# Design review: a minibinder for Rufibacter acyl carrier protein

A tryptophan, the only one in the target sequence, marks this site on acyl carrier protein from Rufibacter. It sits on a helix beside a strip of valines and a serine, bordered largely by acidic residues.

Target sequence: MISLAVPSVTQKVVKIINDVKRIRPSRLRTSSDLSKEFGFDTVDLVSVIWELEKSFEIDIPDELPLNTLGDLVDFVSSHSKNLN

Starting binder, 73 residues: SPIREERMRRKVIRFGEALRDYMEELKKQNNEELQKKVQAAIDDINEAIKEATLERFQEVLDKLFALTKEINQ

Predicted complex (target, then binder):
Amino acid sequence: MISLAVPSVTQKVVKIINDVKRIRPSRLRTSSDLSKEFGFDTVDLVSVIWELEKSFEIDIPDELPLNTLGDLVDFVSSHSKNLN
Amino acid sequence: SPIREERMRRKVIRFGEALRDYMEELKKQNNEELQKKVQAAIDDINEAIKEATLERFQEVLDKLFALTKEINQ
Repeated sequence: MISLAVPSVTQKVVKIINDVKRIRPSRLRTSSDLSKEFGFDTVDLVSVIWELEKSFEIDIPDELPLNTLGDLVDFVSSHSKNLN
Repeated sequence: SPIREERMRRKVIRFGEALRDYMEELKKQNNEELQKKVQAAIDDINEAIKEATLERFQEVLDKLFALTKEINQ
């Protein structure tokens, strides 16, 4: 079921990723590694992390190996009260 | 909070390291206009580190996010 008014955590994370570097929705899966599959460099990845921290009001430790969409969604879902 | 400030400081430093690496790639491409923008961002990072306030780190990180979007357009 798709919410027309309130995007899911996954939808919000995907939007932030695409704000940094566009990926066709059909190519982006939970297992997708942003660096290896879509060429996100360190500048891109730090940018995604910063925007996630602001959007979800969380702190994401630098040492965590958050490599895939699924990693990001799982972390955000586990650490944020902002779960529309 | 000192913990949040330190995390933001490290994020700013990491961004600076990434931009310095990226600058080396830009020099190979002979893109002078983008080199100027990236150098300005590196300089702003250095100033933010000297000032060392939470507000300055937040401001720089927002600018760097905007720059990243511009680079990828």

All structures and binding effects here are model predictions, and experiments could show something different.

The binder's helix 1 lays Phe15, Ala18 and Leu19 around target Val43, while its Lys11 pairs with target Glu53 and Asp62. Helix 3 meets target Trp50 through Gln58, Leu61 and the binder's own Asp62, then continues across the site with Phe65, Thr68 and Asn72. Every change is in the binder, and each mutant is built from and compared with the reference, the best design so far.

## The valine strip and its borders

The first mutant combines Ala18→Ile and Thr68→Tyr, and it underperforms badly in silico. In the reference, Ala18 lies against target Thr42 and Val43, and Thr68 hydrogen-bonds to target Ser47. The mutant cannot be placed reliably. Crowding by either larger side chain is a plausible cause.

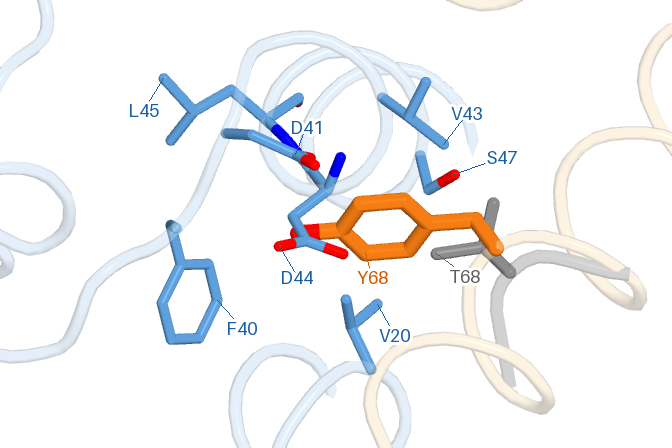
Thr68→Tyr laid onto the earlier design's pose, with the old side chain gray, the new one orange, and target residues including Val43, Asp44 and Ser47 blue. In every panel, a dashed line is a polar contact in that particular model; the discussion ignores those that don't recur across predictions.

Phe15→Arg with Ala18→Ile is predicted to be strongly deleterious. Phe15 covers target Val43, Val46 and Ser47, a mostly nonpolar patch that probably suits a charge poorly. No dependable complex emerges, and the two changes cannot be separated here.

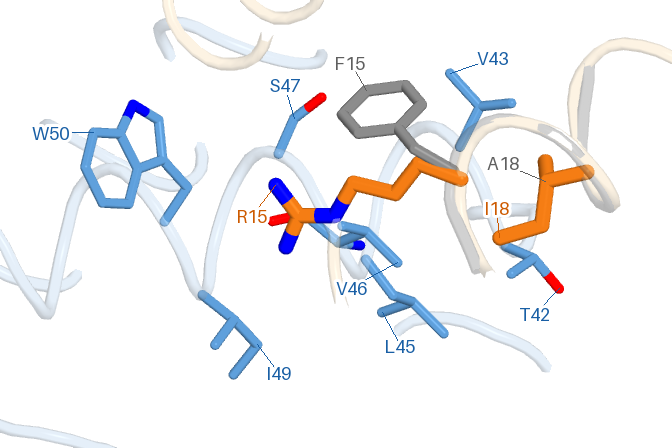
Phe15→Arg and Ala18→Ile overlaid on the earlier pose, near target Thr42, Val43 and Val46.

Together, Arg7→Lys and Leu61→Val are expected to reduce affinity sharply. Arg7 rests on target Asp59 and Leu61 on target Trp50. Shorter side chains might loosen either contact, but the mutant's placement is too uncertain to tell.

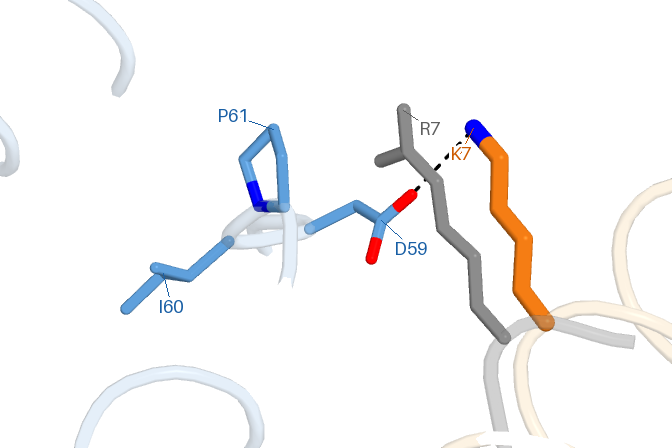
Arg7→Lys beside target Asp59, Ile60 and Pro61.

Arg14→Asp with Leu64→Ile is expected to hurt greatly. Arg14 leans on target Val46, whereas aspartate puts a negative charge near target Asp62, suggesting repulsion. Position 64 also loses its glancing contact with target Ser47.

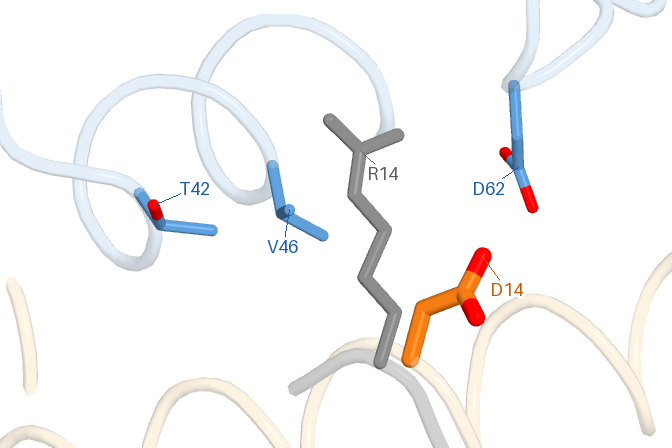
Arg14→Asp with target Thr42, Val46 and Asp62.

## Around target Asp41 and Asp44

The mutant carrying Met8→Ala and Asn72→His underperforms in silico. Alanine gives up methionine's contact with target Trp50. Histidine keeps asparagine's hydrogen bond to target Asp44 but loses the one to the target's Val20 backbone. Elsewhere, binder Lys69 reaches target Asp19, and binder Leu19 leaves target Val43.

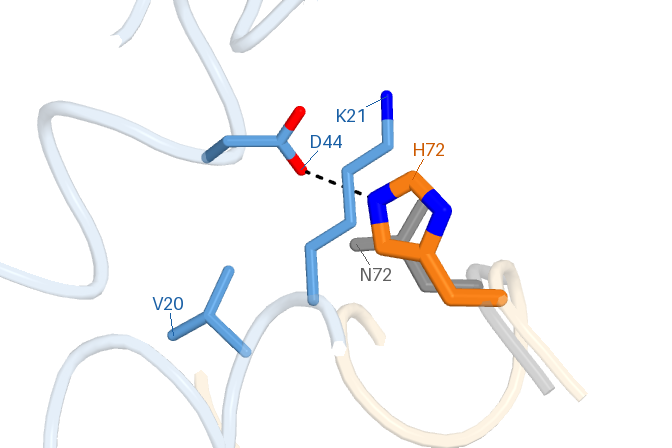
Asn72→His among target Val20, Lys21 and Asp44.

Ile13→Glu with Tyr22→Lys is predicted to be beneficial. Neither original residue touches the target steadily, nor does Glu13, but Lys22 forms a salt bridge with target Asp41. That pairing is the likeliest explanation, although it is not tested alone and binder Glu25 now lies near the same acid. Both changes enter the reference.

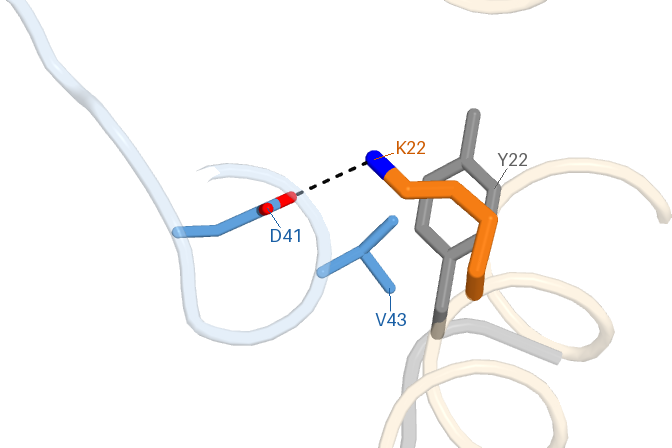
Tyr22→Lys near target Asp41 and Val43.

A large loss of affinity is expected from Leu61→Phe with Asn72→Phe. The modelled complex is unreliable, so any explanation is tentative. Phenylalanine cannot reproduce asparagine's side-chain hydrogen bonding to target Val20 and Asp44, and a ring at position 61 may crowd target Trp50.

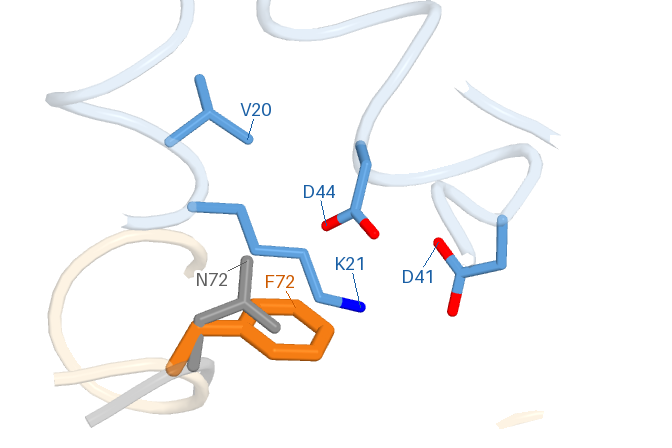
Asn72→Phe with target Val20, Lys21, Asp41 and Asp44.

Asn72→Tyr alone underperforms by a wide margin in silico. Tyrosine hydrogen-bonds to target Asp41 and Asp44, yet the bond to the target's Val20 backbone disappears, and binder Thr68 loses its packing against target Ser47. Histidine also lacks that backbone bond, which suggests that asparagine's exact reach matters more than polarity alone.

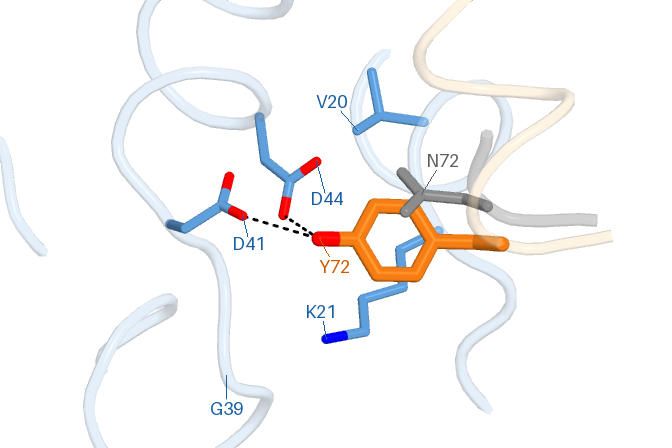
Asn72→Tyr beside target Val20, Lys21, Asp41 and Asp44.

## The central face and the acidic loop

Lys11→Leu with Leu61→Val is predicted to be highly deleterious. Leu11 settles against target Val46 and Trp50 but forfeits lysine's salt bridges to target Glu53 and Asp62 and its hydrogen bond to the target's Ile60 backbone. Binder Arg7 and Arg10 pick up the loop contacts, apparently without compensating. Val61 still touches target Trp50, though it may share the blame.

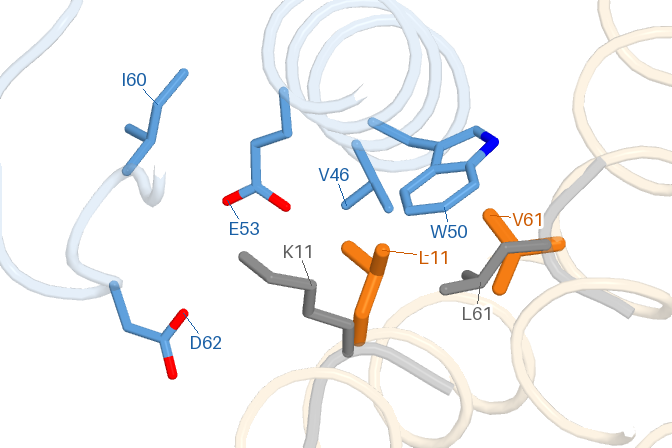
Lys11→Leu and Leu61→Val with target Val46, Trp50, Glu53 and Asp62.

On its own, Phe15→Arg is expected to hurt severely. With the ring gone from target Val43, Val46 and Ser47, no trustworthy binding arrangement is found. This change is therefore damaging in the model even without Ile18, probably because it forces a charge onto nonpolar surface.

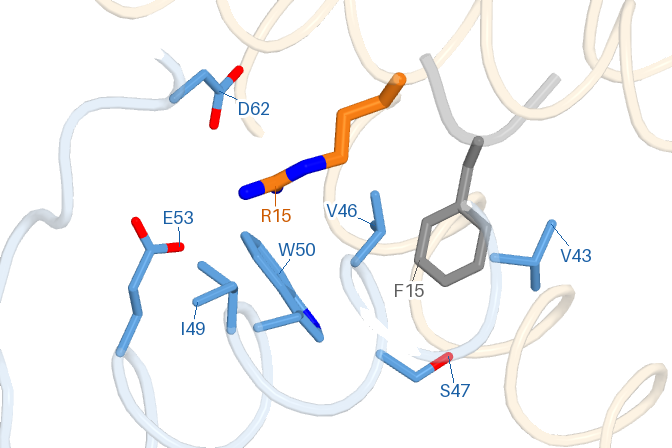
Phe15→Arg near target Val43, Val46, Ser47 and Trp50.

Arg7→Lys alone is predicted to be neutral. Lysine keeps the salt bridge to target Asp59 while losing the packing there, and binder Arg14 gains a hydrogen bond to the backbone of target Asp62. This points to Leu61→Val as the problem in their earlier pairing, although the reference has since changed. Arg7 stays.

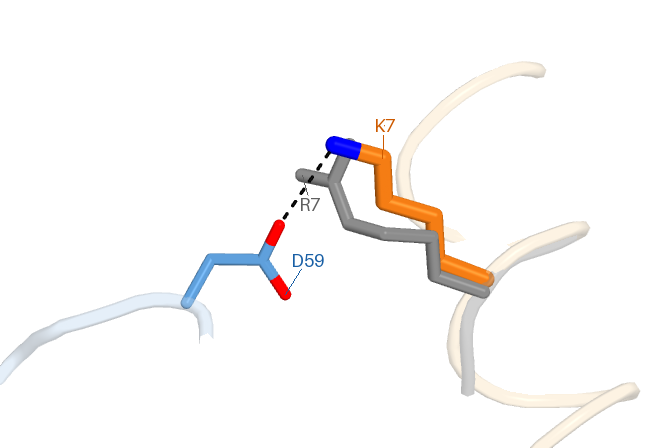
Arg7→Lys next to target Asp59.

Thr68→Ser is expected to reduce affinity. Threonine fits against target Val43 and Ser47 and hydrogen-bonds to the latter, while serine bonds to target Asp44 instead. The missing methyl group may both fill space and help orient the hydroxyl.

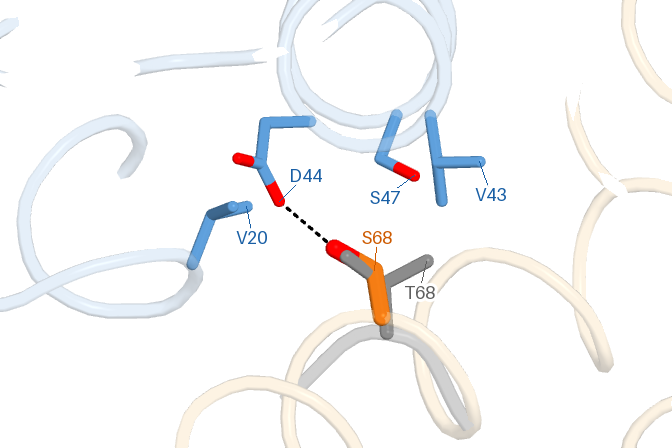
Thr68→Ser with target Val43, Asp44 and Ser47.

With Arg7→His and Val12→Leu, the mutant outperforms the reference in silico. Histidine trades the salt bridge to target Asp59 for a hydrogen bond to target Glu53, and nestles against target Glu53, Asp59 and Ile60. Binder Lys11 also gains contact with target Val46. The broader fit may explain the gain, though Leu12, with no steady target contact, could act within the binder. Both changes are carried forward.

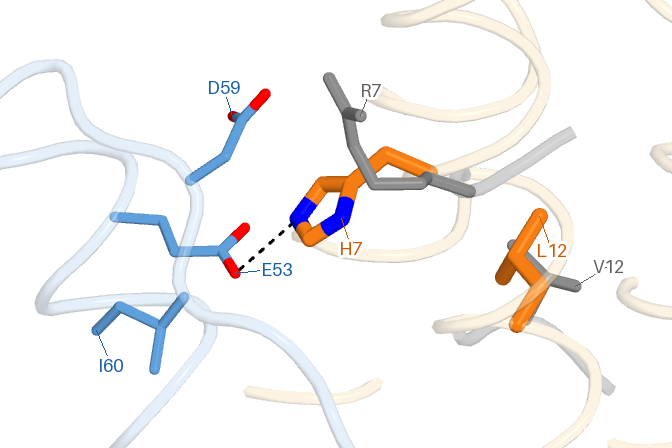
Arg7→His and Val12→Leu with target Glu53, Asp59 and Ile60.

## Target Trp50 and the length of its helix

Leu61→Ile is predicted to be deleterious. Both isomers touch target Trp50, but the mutant loses binder Gln58's contact with that ring and binder Lys11's with target Val46. Branching next to the backbone, which valine shares, may disturb the fit of helix 3.

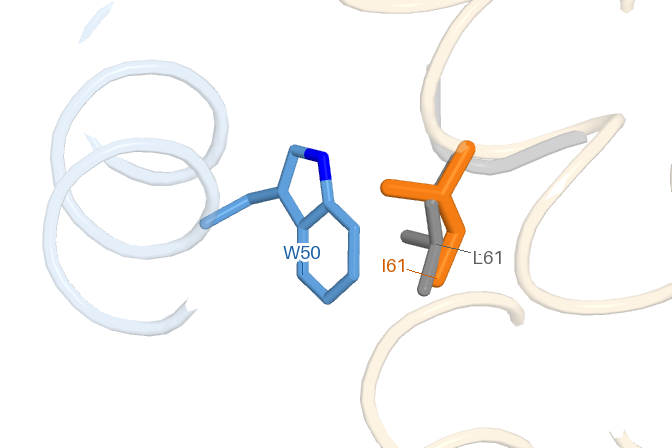
Leu61→Ile beside target Trp50.

His7→Tyr with Ala18→Leu underperforms heavily in silico, and its position on the target is unresolved. Tyrosine may fit poorly by target Glu53. Every mutant enlarging Ala18 to a bulky residue also fares badly, suggesting little room by target Thr42 and Val43, though each carries a second change.

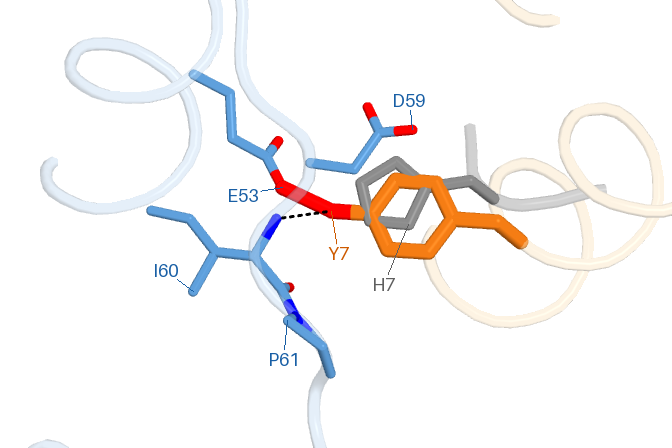
His7→Tyr near target Glu53, Asp59, Ile60 and Pro61.

Phe65→Val is expected to enhance affinity. Valine retains contact with target Ser47 and Glu51 and exchanges target Val20 for Trp50. Binder Lys69 now meets target Val20, and binder Asn72 meets target Lys21. The smaller side chain may let helix 3 seat more closely, despite bringing binder Asp62 near the like-charged target Glu51. This mutant becomes the reference.

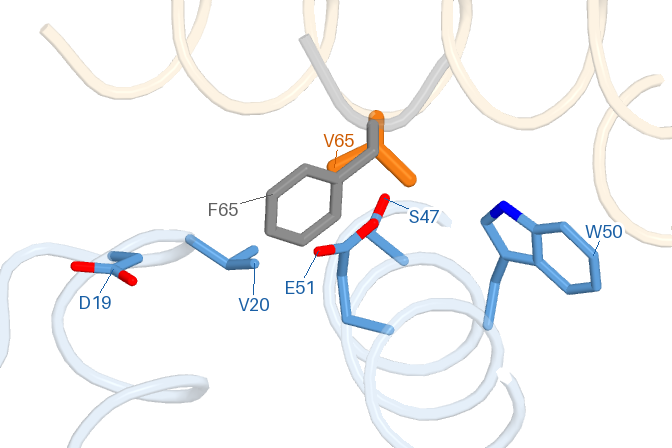
Phe65→Val among target Val20, Ser47, Trp50 and Glu51.

Leu19→Phe performs about level with the reference in silico and is not kept. Either side chain covers target Val43. Binder Phe15 loses its contact with that valine, so the new ring may simply redistribute the packing.

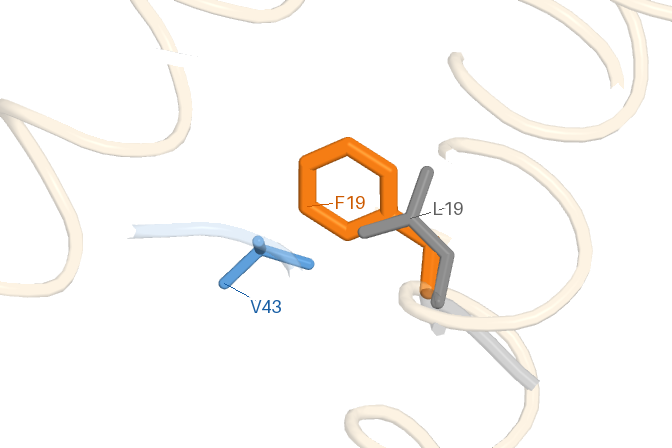
Leu19→Phe next to target Val43.

Asp62→Trp with Val65→Gln is expected to reduce affinity greatly. Binder Trp62 merely rests on target Lys54, where aspartate makes a salt bridge to it and a hydrogen bond to target Trp50. Gln65 hydrogen-bonds to target Glu51, and binder Lys69 pairs with that acid, but binder Lys11 and Gln58 come off target Trp50. The new polar contacts seem a poor exchange.

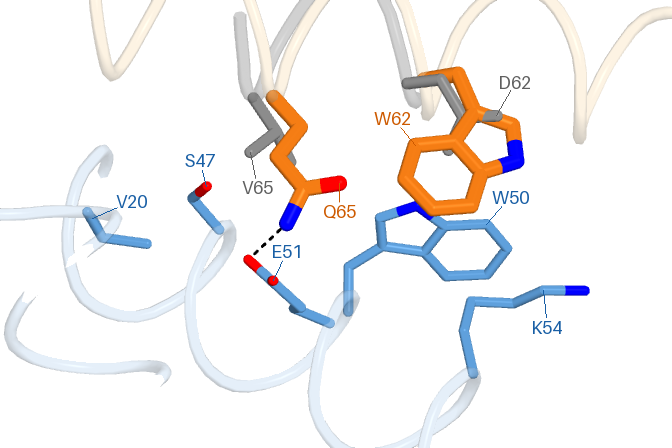
Val65→Gln and Asp62→Trp with target Ser47, Trp50, Glu51 and Lys54.

Ala18→Ser with Asp62→Lys is expected to hurt. Serine keeps contact with target Thr42 but loses target Val43. Lys62 only grazes target Trp50 and cannot pair with target Lys54, while binder Arg14 moves from target Val46 to target Asp62. Both replacements of binder Asp62 lose the same polar bonds, a plausible shared cause, though neither is tested alone.

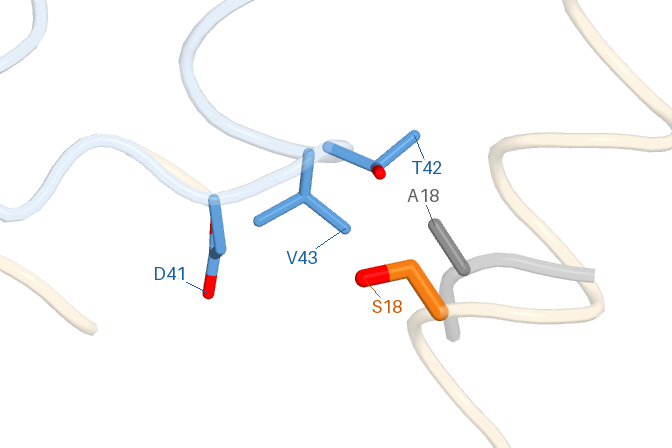
Ala18→Ser near target Asp41, Thr42 and Val43.

## The whole interface

The best design carries Arg7→His, Val12→Leu, Ile13→Glu, Tyr22→Lys and Phe65→Val. It far outperforms the start in silico, and its interface is predicted with confidence.

Final sequence: SPIREEHMRRKLERFGEALRDKMEELKKQNNEELQKKVQAAIDDINEAIKEATLERFQEVLDKLVALTKEINQ

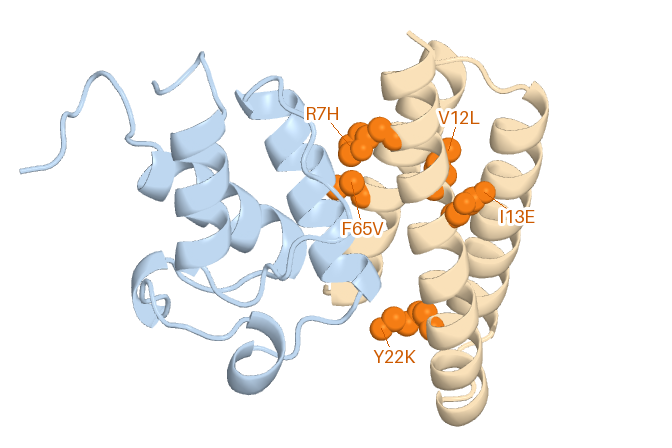
The final complex, with the target pale blue, the binder pale orange, and side chains that differ from the start as orange spheres.

The predictions favor a closely fitted nonpolar center with specific polar partners around it. On binder helix 1, that means phenylalanine at 15, alanine at 18, and leucine or phenylalanine at 19 over the target's valines. Lysines at 11 and 22 complement the acidic border. Position 7 accepts arginine or lysine about equally, and histidine does better there when accompanied by Leu12.

On binder helix 3, they favor Leu61, Asp62 and a compact Val65 around target Trp50, with Thr68 bonding to target Ser47 and Asn72 bridging the target's Val20 backbone and Asp44. Single changes argue against arginine at 15, isoleucine at 61, serine at 68 and tyrosine at 72. Paired changes suggest, less firmly, avoiding bulk at 18 or 68, an acid at 14, and loss of the positive charge at 11 or the negative charge at 62.